Scientist: This site on enoyl-(acyl carrier protein) reductase from Saccharopolyspora offers a strand with backbone groups to satisfy, flanked by helices that mix greasy and charged side chains. How does a 90-residue minibinder cover both?

The target sequence is MNLTSVLTACSAARDRLAATGGSVVTVSSMFAFTGSADRPAYSASKGGVSQLTRSLAAEYAPLGVRVNCVAPGFVVTPLARGVLDDPVASAAVLERIPMGRLGEPDEVASVIEFLCSPAARYVTGAVVPVDGGYLAA

The starting binder is SRELFHELLKLLVEMADAFDVDEIVIAIDDDDDDDDDDKYYFVAIASSSPKGKPPRLLRLRVRVNDDDDDDEIEKALAYLRSKLEEALSS

Predicted starting complex, target first:
Amino acid sequence: MNLTSVLTACSAARDRLAATGGSVVTVSSMFAFTGSADRPAYSASKGGVSQLTRSLAAEYAPLGVRVNCVAPGFVVTPLARGVLDDPVASAAVLERIPMGRLGEPDEVASVIEFLCSPAARYVTGAVVPVDGGYLAA
Amino acid sequence: SRELFHELLKLLVEMADAFDVDEIVIAIDDDDDDDDDDKYYFVAIASSSPKGKPPRLLRLRVRVNDDDDDDEIEKALAYLRSKLEEALSS
Repeated sequence: MNLTSVLTACSAARDRLAATGGSVVTVSSMFAFTGSADRPAYSASKGGVSQLTRSLAAEYAPLGVRVNCVAPGFVVTPLARGVLDDPVASAAVLERIPMGRLGEPDEVASVIEFLCSPAARYVTGAVVPVDGGYLAA
Repeated sequence: SRELFHELLKLLVEMADAFDVDEIVIAIDDDDDDDDDDKYYFVAIASSSPKGKPPRLLRLRVRVNDDDDDDEIEKALAYLRSKLEEALSS
């Protein structure tokens, strides 16, 4: 994970967001690419992303800018289709997801949309797993 | 429309997976530009590669119009996909 690129992106947008009362949502794609074999890397990355999210949220709050993070779990994408076609790999992944299915990109997009909306106007510094319960198990 | 914005977000989720990027940062505001009757979202997207390449920054103005038909929505999504592919693959 490259926290510097998150900081660079936020800095590039900061003045515009402050002027308009916008918000930031960071989306980590690391989980979807790494699978279960990279659990230690995912855990370390999540800890760093959580700390950065809270720090940016606190820094940006006086500007009227909210900062949140979405952490997708296993999501059906063109790249993930190869895993779905392998019954052994597919079964191993599904066993670790309490909801028993992969997520859809639409289901992640809906959470991002909520976090960007006025319905989330008191939500900042949050890291929201969209993972079918994977991290809770 | 909000439908176009939702479809853009869905596209971003799919492309993050397809292009092996570590992070996508979505910075969103409500771009109320002058006397324009249309509503826009300003979207700043930055991503990084695990290979240590510098972040790539793409700024989009996403039009929200309740009157757009399916053909106009599809054209807008094709344009946005092309811009995102260019930005993420370089």

Colleague: In the model, its first strand pairs with target S23 to S29, while its first helix lies across target P105 to E113. These structures and binding outcomes are all computed, with no measured affinity behind them.

Scientist: The first trial mutates the binder's first helix with D17A. Would that variant bind less well than the start?

Colleague: No, it is predicted to bind better, and becomes the best design so far. The aspartate hydrogen-bonds to target T77 and lies against L79. Alanine only grazes T77, while binder A18 and L88 now reach target L79. Removing a charge beside that leucine may outweigh the lost bond.

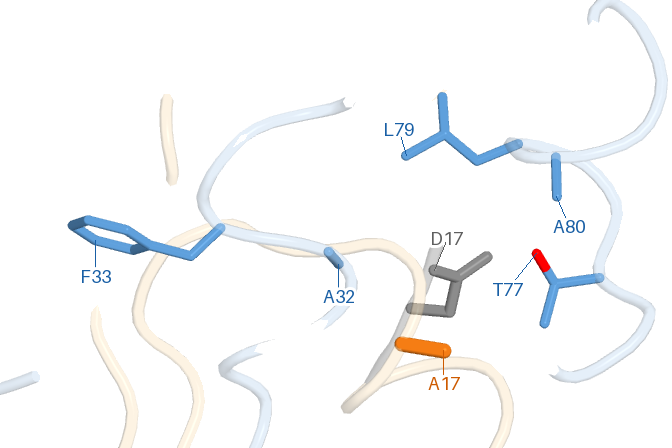
D17A near target T77 and L79, with the old side chain gray, the new one orange and target residues blue. Throughout, dashed lines are the polar contacts of just the one model drawn; the discussion ignores those that don't recur across predictions.

Scientist: With D20N, D22P, I26R and D29S, would it lose grip?

Colleague: Yes, the predicted grip loosens drastically, and no reliable pose emerges. Binder I26 normally pairs with target V25 and touches I112, a greasy setting for arginine. Proline also removes a backbone NH from the pairing strand, and serine forfeits the salt bridge to target R16. Any of these could contribute.

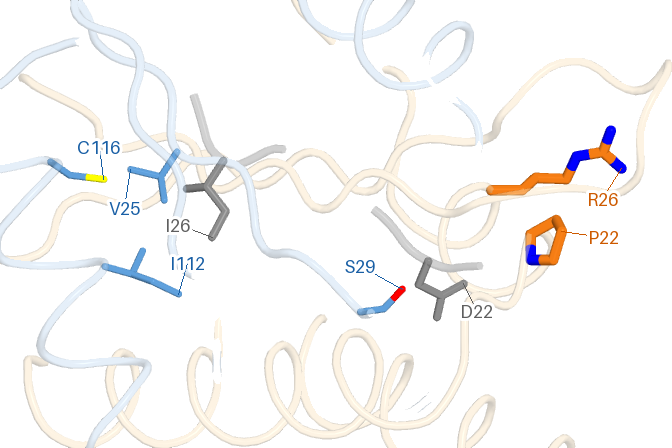
I26R and D22P laid onto the earlier pose, near target V25, S29, I112 and C116.

Scientist: Is a variant with A18E, I24L, I28V and S47A worse at binding?

Colleague: No, it is predicted to be better, and all four mutations carry forward. Binder L24 and V28 preserve the backbone bonds to target V27 and S23, E18 still meets target L79, and A47 has no steady contact. Binder F5 and H6 pick up target E113 and S110, but no single mutation can take the credit.

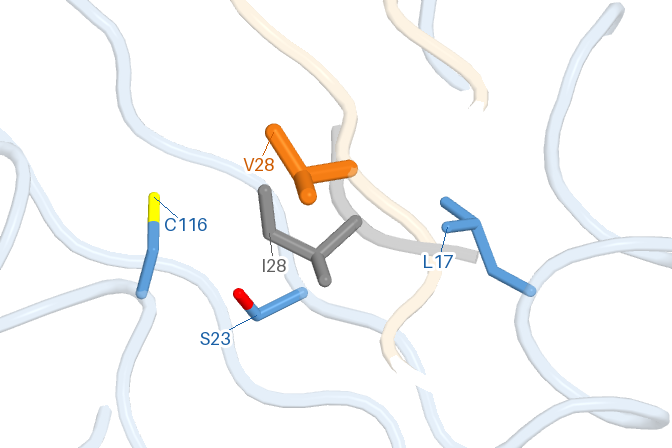
I28V near target L17, S23 and C116.

Scientist: What verdict would you give L24M, D29R and A46K?

Colleague: Neutral; predicted binding is flat, so they are dropped. Methionine keeps the pairing with target V27, and K46, on the second strand, only skims the target's N-terminus. R29 trades the salt bridge to target R16 for a like charge nearby, with no evident net cost in this combination.

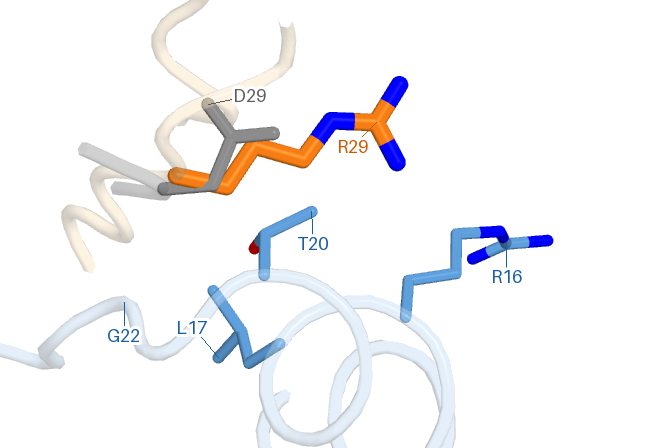
D29R near target R16, L17 and T20.

Scientist: Would you expect R59E, on the third strand, to loosen the hold?

Colleague: No, the modelled hold is essentially unchanged, and the mutation is not kept. Arginine just brushes target A12, and glutamate finds no steady partner.

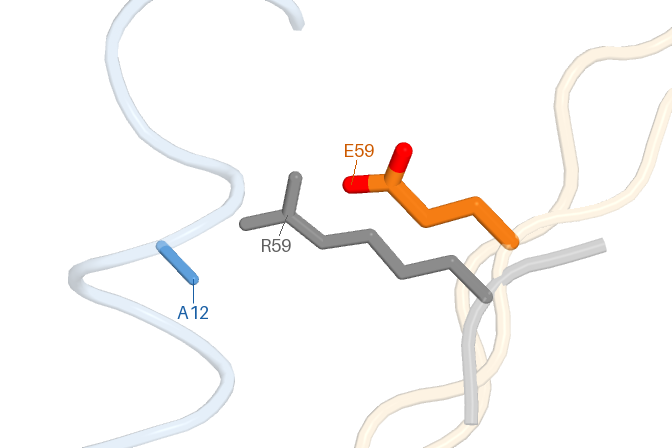
R59E near target A12.

Scientist: Do E3S, D29R and R59E together bring about stronger binding?

Colleague: Yes, stronger binding is predicted, and this becomes the best design so far. Binder E59 takes over the salt bridge to target R16, while R29 rests on target L17 and T20. The two charge swaps may cooperate, since neither improved its earlier trial. However, S3 in the N-terminal loop now grazes target E113, and shedding a negative charge there could also help.

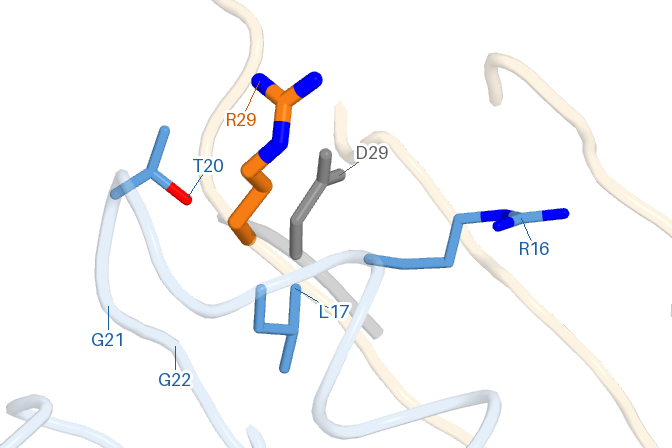
D29R near target R16, L17 and T20.

Scientist: Would the variant with L9F, V13H, L24M and I26V bind less well than the best design so far?

Colleague: Yes, much less well in the prediction, and the pose shifts. Binder L9 and V13 normally fit against the target's P105 to E113 stretch. F9 slides toward target P105, and H13 moves off to V75 and T77. M24 and V26 lose their backbone bonds. Bulkier helix residues may displace the strand, though the effects are not separated.

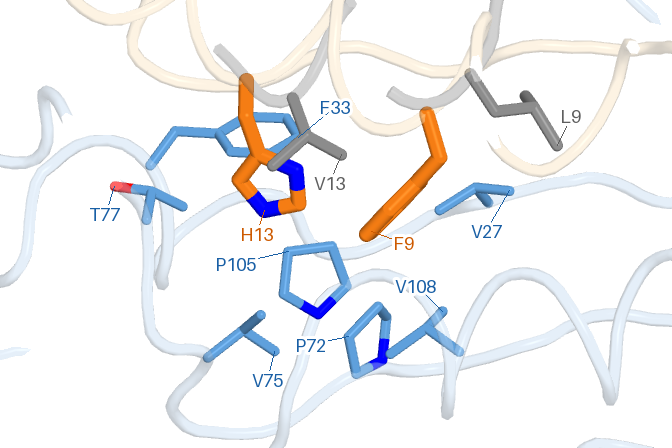
V13H and L9F near target V75, T77, P105 and V108, with the old binder laid onto the new pose.

Scientist: If E23Q, R29Q, K53F and E59L were made, would it lose grip?

Colleague: No, its predicted grip stays about the same, so they are left out. Q23 touches target V6 more lightly, and loop residue F53 has no steady contact. L59 loses the salt bridge to target R16, but binder D31 supplies another, and Q29 hydrogen-bonds to the backbone of target R16 and L17. That may compensate.

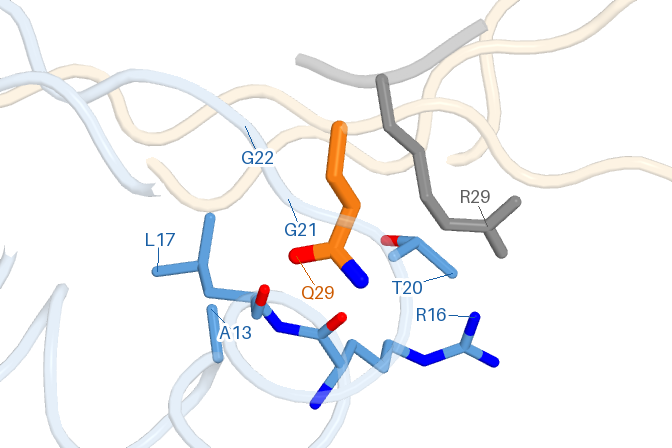
R29Q near target R16, L17 and T20.

Scientist: Is the V28A variant worse at binding?

Colleague: No, it is predicted to be about equivalent, and valine stays. Alanine retains both the backbone bond to target S23 and the contact with C116, suggesting that this position needs little bulk.

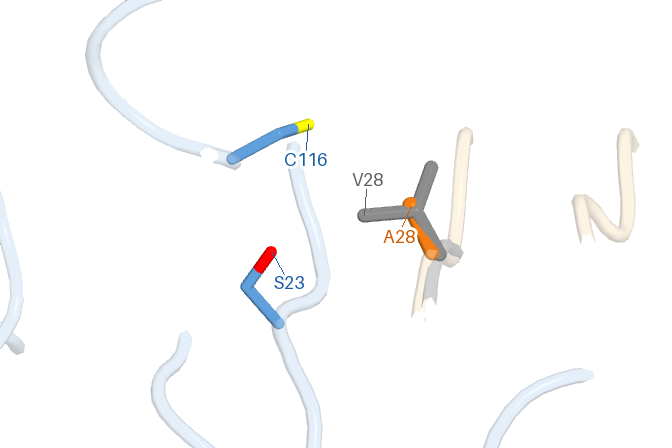
V28A near target S23 and C116.

Scientist: What is your verdict on R61S, in the third strand?

Colleague: Unfavourable; predicted binding goes down. Neither residue touches the target steadily. Elsewhere, binder P55 leaves target T8 and binder D30 gains a backbone bond to target G21, but the contacts do not clearly explain the decline.

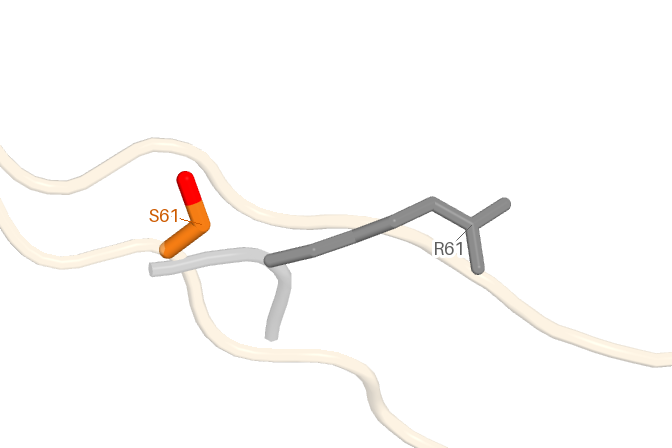
R61S with the old binder laid onto the new pose and no target residue close enough to draw.

Scientist: Would you expect E23Y, L24I and P55V to loosen the hold?

Colleague: Yes, the modelled hold loosens greatly and the pose moves. Position 23 turns from target V6 to V27, while position 24 abandons its pairing with V27 and faces V6. Binder I26 loses its backbone bond too, and V55 gives up the loop's contact with target T8 and A9. The strand appears to have slipped out of alignment.

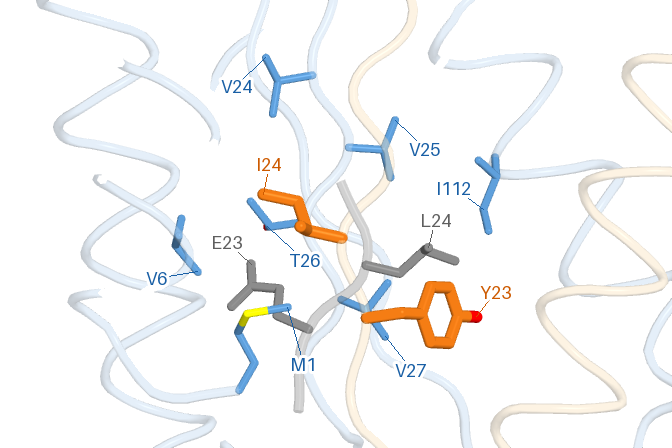
L24I and E23Y near target M1, V6, T26 and V27.

Scientist: Do E14L, D22Y, E23N and I26L bring about stronger binding?

Colleague: No, predicted binding weakens sharply, in a shifted pose. L14 still reaches target P105, but binder positions 22, 24 and 26 lose their backbone bonds to target S29, V27 and V25. N23 leaves target V6, and L26 leaves target I112. Lost pairing is the likely cost, whichever mutation triggers it.

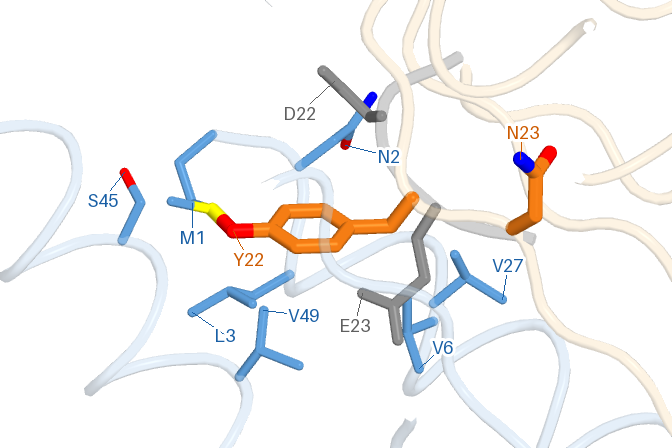
E23N and D22Y near target M1, V6 and V27.

Scientist: Would the variant with E14I, E18D and L24I bind less well?

Colleague: Yes, less well according to the model. I14 exchanges target P78 for T77, and I24 keeps its backbone bond to target V27 but loses the side-chain contact. Where E18 has no steady contact, D18 hydrogen-bonds to target T77 beside L79. That resembles the original binder D17, hinting that a carboxylate fits poorly there, though D18 is not tested alone.

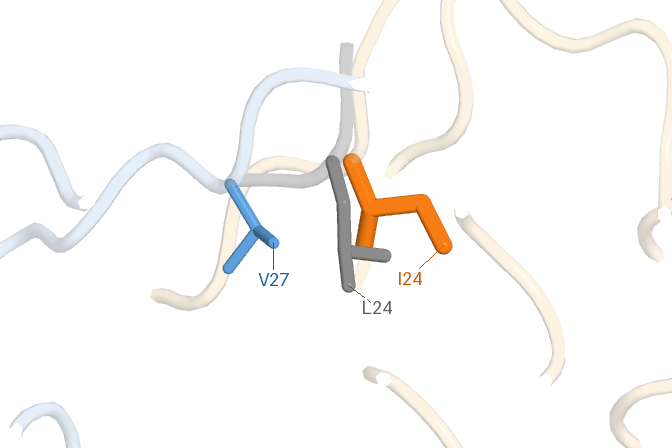
L24I beside target V27.

Scientist: With A27V, would it lose grip?

Colleague: No, the computed grip is about the same, and alanine stays. This strand position touches target A13 and L17 as alanine, and L17 and V24 as valine. Either small nonpolar side chain seems to fit.

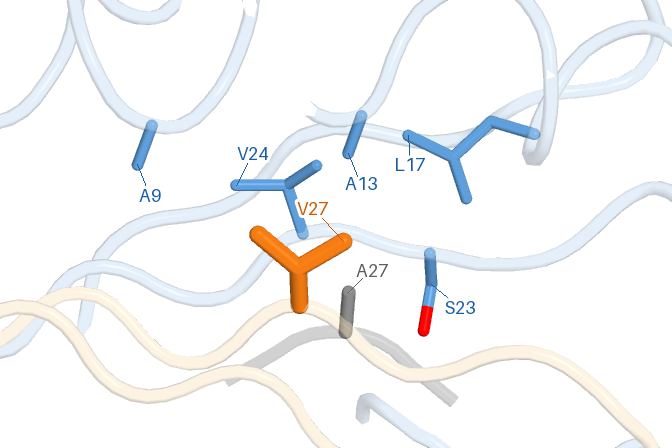
A27V near target A13, L17 and V24.

Scientist: Is a variant with E23P, P55G and E59R worse at binding?

Colleague: Yes, it is predicted to be far worse, and the pose shifts. Binder P23 leaves target V6 and pairs with V27 in place of binder L24, while binder V25 pairs with target V25. The strand has slipped by one residue, perhaps encouraged by proline. G55 also leaves target T8 and A9, and R59 loses the salt bridge to target R16.

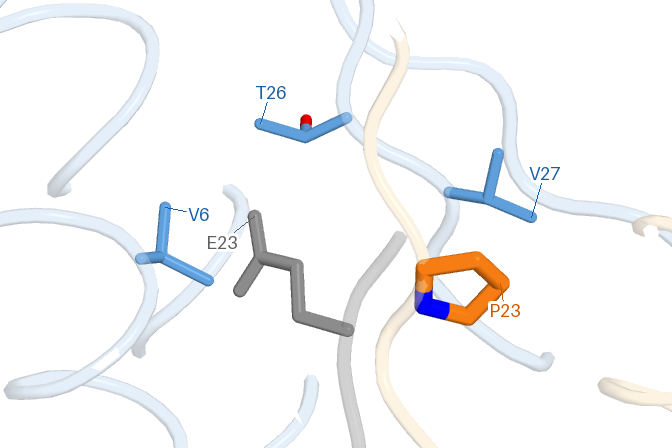
E23P near target V6, T26 and V27.

Scientist: What verdict would you give L9E, K10W, D22K and A27V?

Colleague: Strongly unfavourable; predicted binding goes down, with no dependable pose. Binder L9 normally sits against target A109, I112 and E113, where glutamate would probably face both burial and repulsion. W10 adds bulk by target P105 and D106, and K22 reverses a charge where the strand pairs with target S29. Only A27V has been shown tolerable alone.

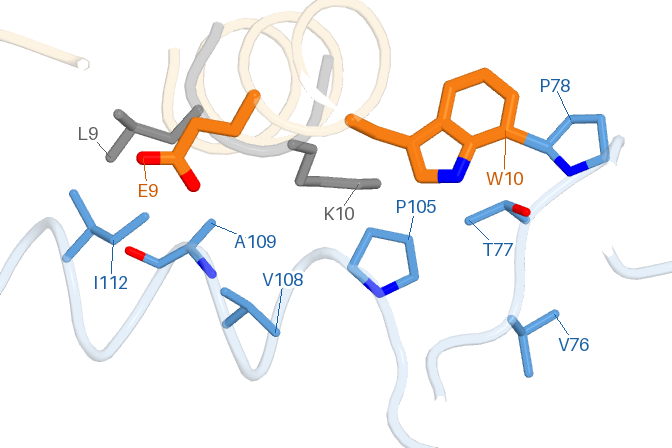
L9E and K10W near target P105, V108, A109 and I112.

Scientist: Would you expect Y41F, on the second strand, to loosen the hold?

Colleague: Yes, the predicted hold loosens. Tyrosine lightly touches target C116, S117 and P118, whereas phenylalanine has no steady contact. The hydroxyl may help at this rim, but such faint contacts leave the reason uncertain.

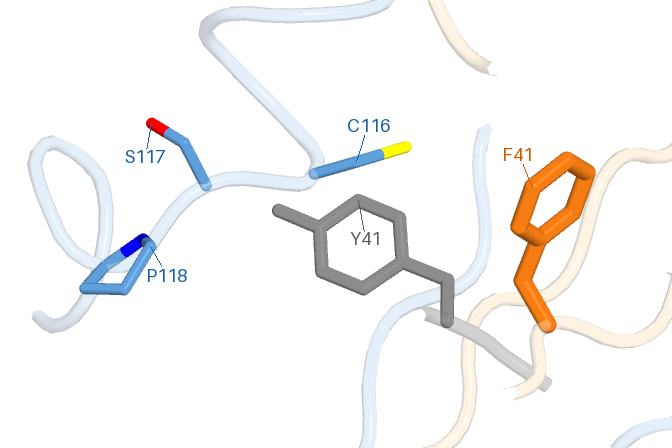
Y41F near target C116, S117 and P118.

Scientist: Does A17G bring about stronger binding?

Colleague: No; predicted binding roughly matches the best design so far, which keeps alanine. Glycine loses the contact with target T77 and only grazes L79. This suggests that the earlier gain here came from removing aspartate more than from alanine's methyl group.

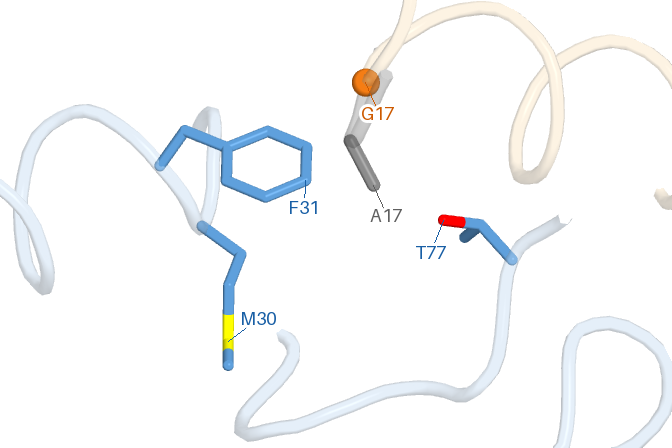
A17G near target M30, F31 and T77.

Scientist: Would the variant with E18A, I26E and E59Y bind less well?

Colleague: Yes, far less well in the prediction, with no trustworthy pose. Binder E18 has no steady contact to lose, and the E59 salt bridge to target R16 was lost once before without net harm. Suspicion therefore falls on I26E, which would put a charge against target I112, although it is not isolated.

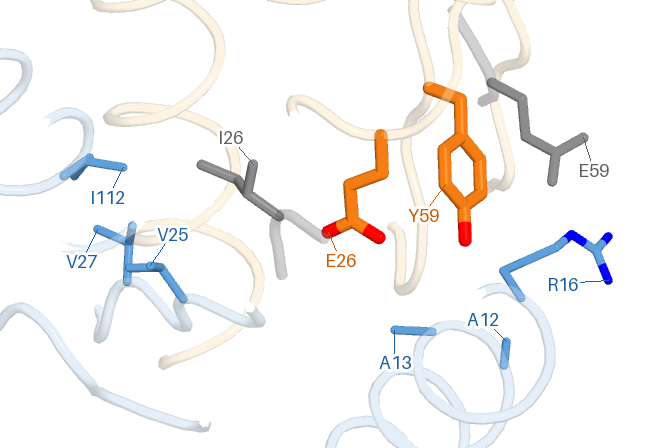
I26E and E59Y laid onto the earlier pose, near target R16, V25 and I112.

Scientist: Which design is best overall?

Colleague: The one from the sixth trial, carrying E3S, D17A, A18E, I24L, I28V, D29R, S47A and R59E. It has a confidently modelled interface and is predicted to bind far better than the start.

Its sequence is SRSLFHELLKLLVEMAAEFDVDELVIAVRDDDDDDDDDKYYFVAIAASSPKGKPPRLLELRVRVNDDDDDDEIEKALAYLRSKLEEALSS

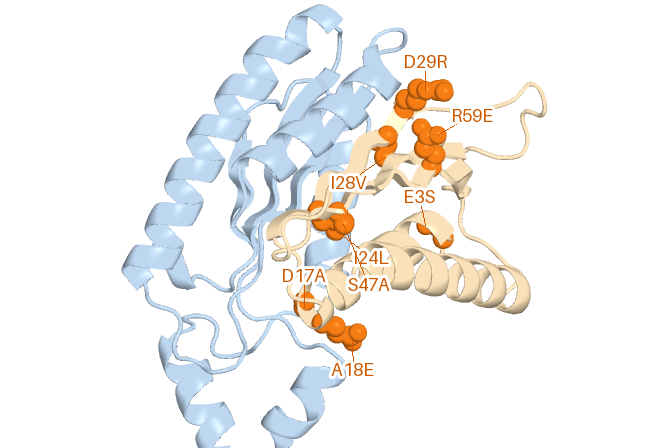
The whole final complex, with the target pale blue, the binder pale orange and side chains that differ from the start as orange spheres.

Scientist: So what does this target want from a binder?

Colleague: The predictions favor an aligned strand, with binder positions 22, 24, 26 and 28 pairing with target S29, V27, V25 and S23. They favor aliphatic side chains at binder 9, 13 and 26, against target V108, A109 and I112, with H6 hydrogen-bonding to target D106 and E113. Small uncharged residues suit binder 17, 27 and 28. An acidic partner for target R16 recurs, though its position can vary, and binder Y41 and R61 are worth keeping despite little direct contact.

The things to avoid are charges at binder 9 or 26, bulky rings at 9 and 13, proline in the pairing strand and aspartate beside target L79. Most of those warnings come from combined mutations, so they remain inferences.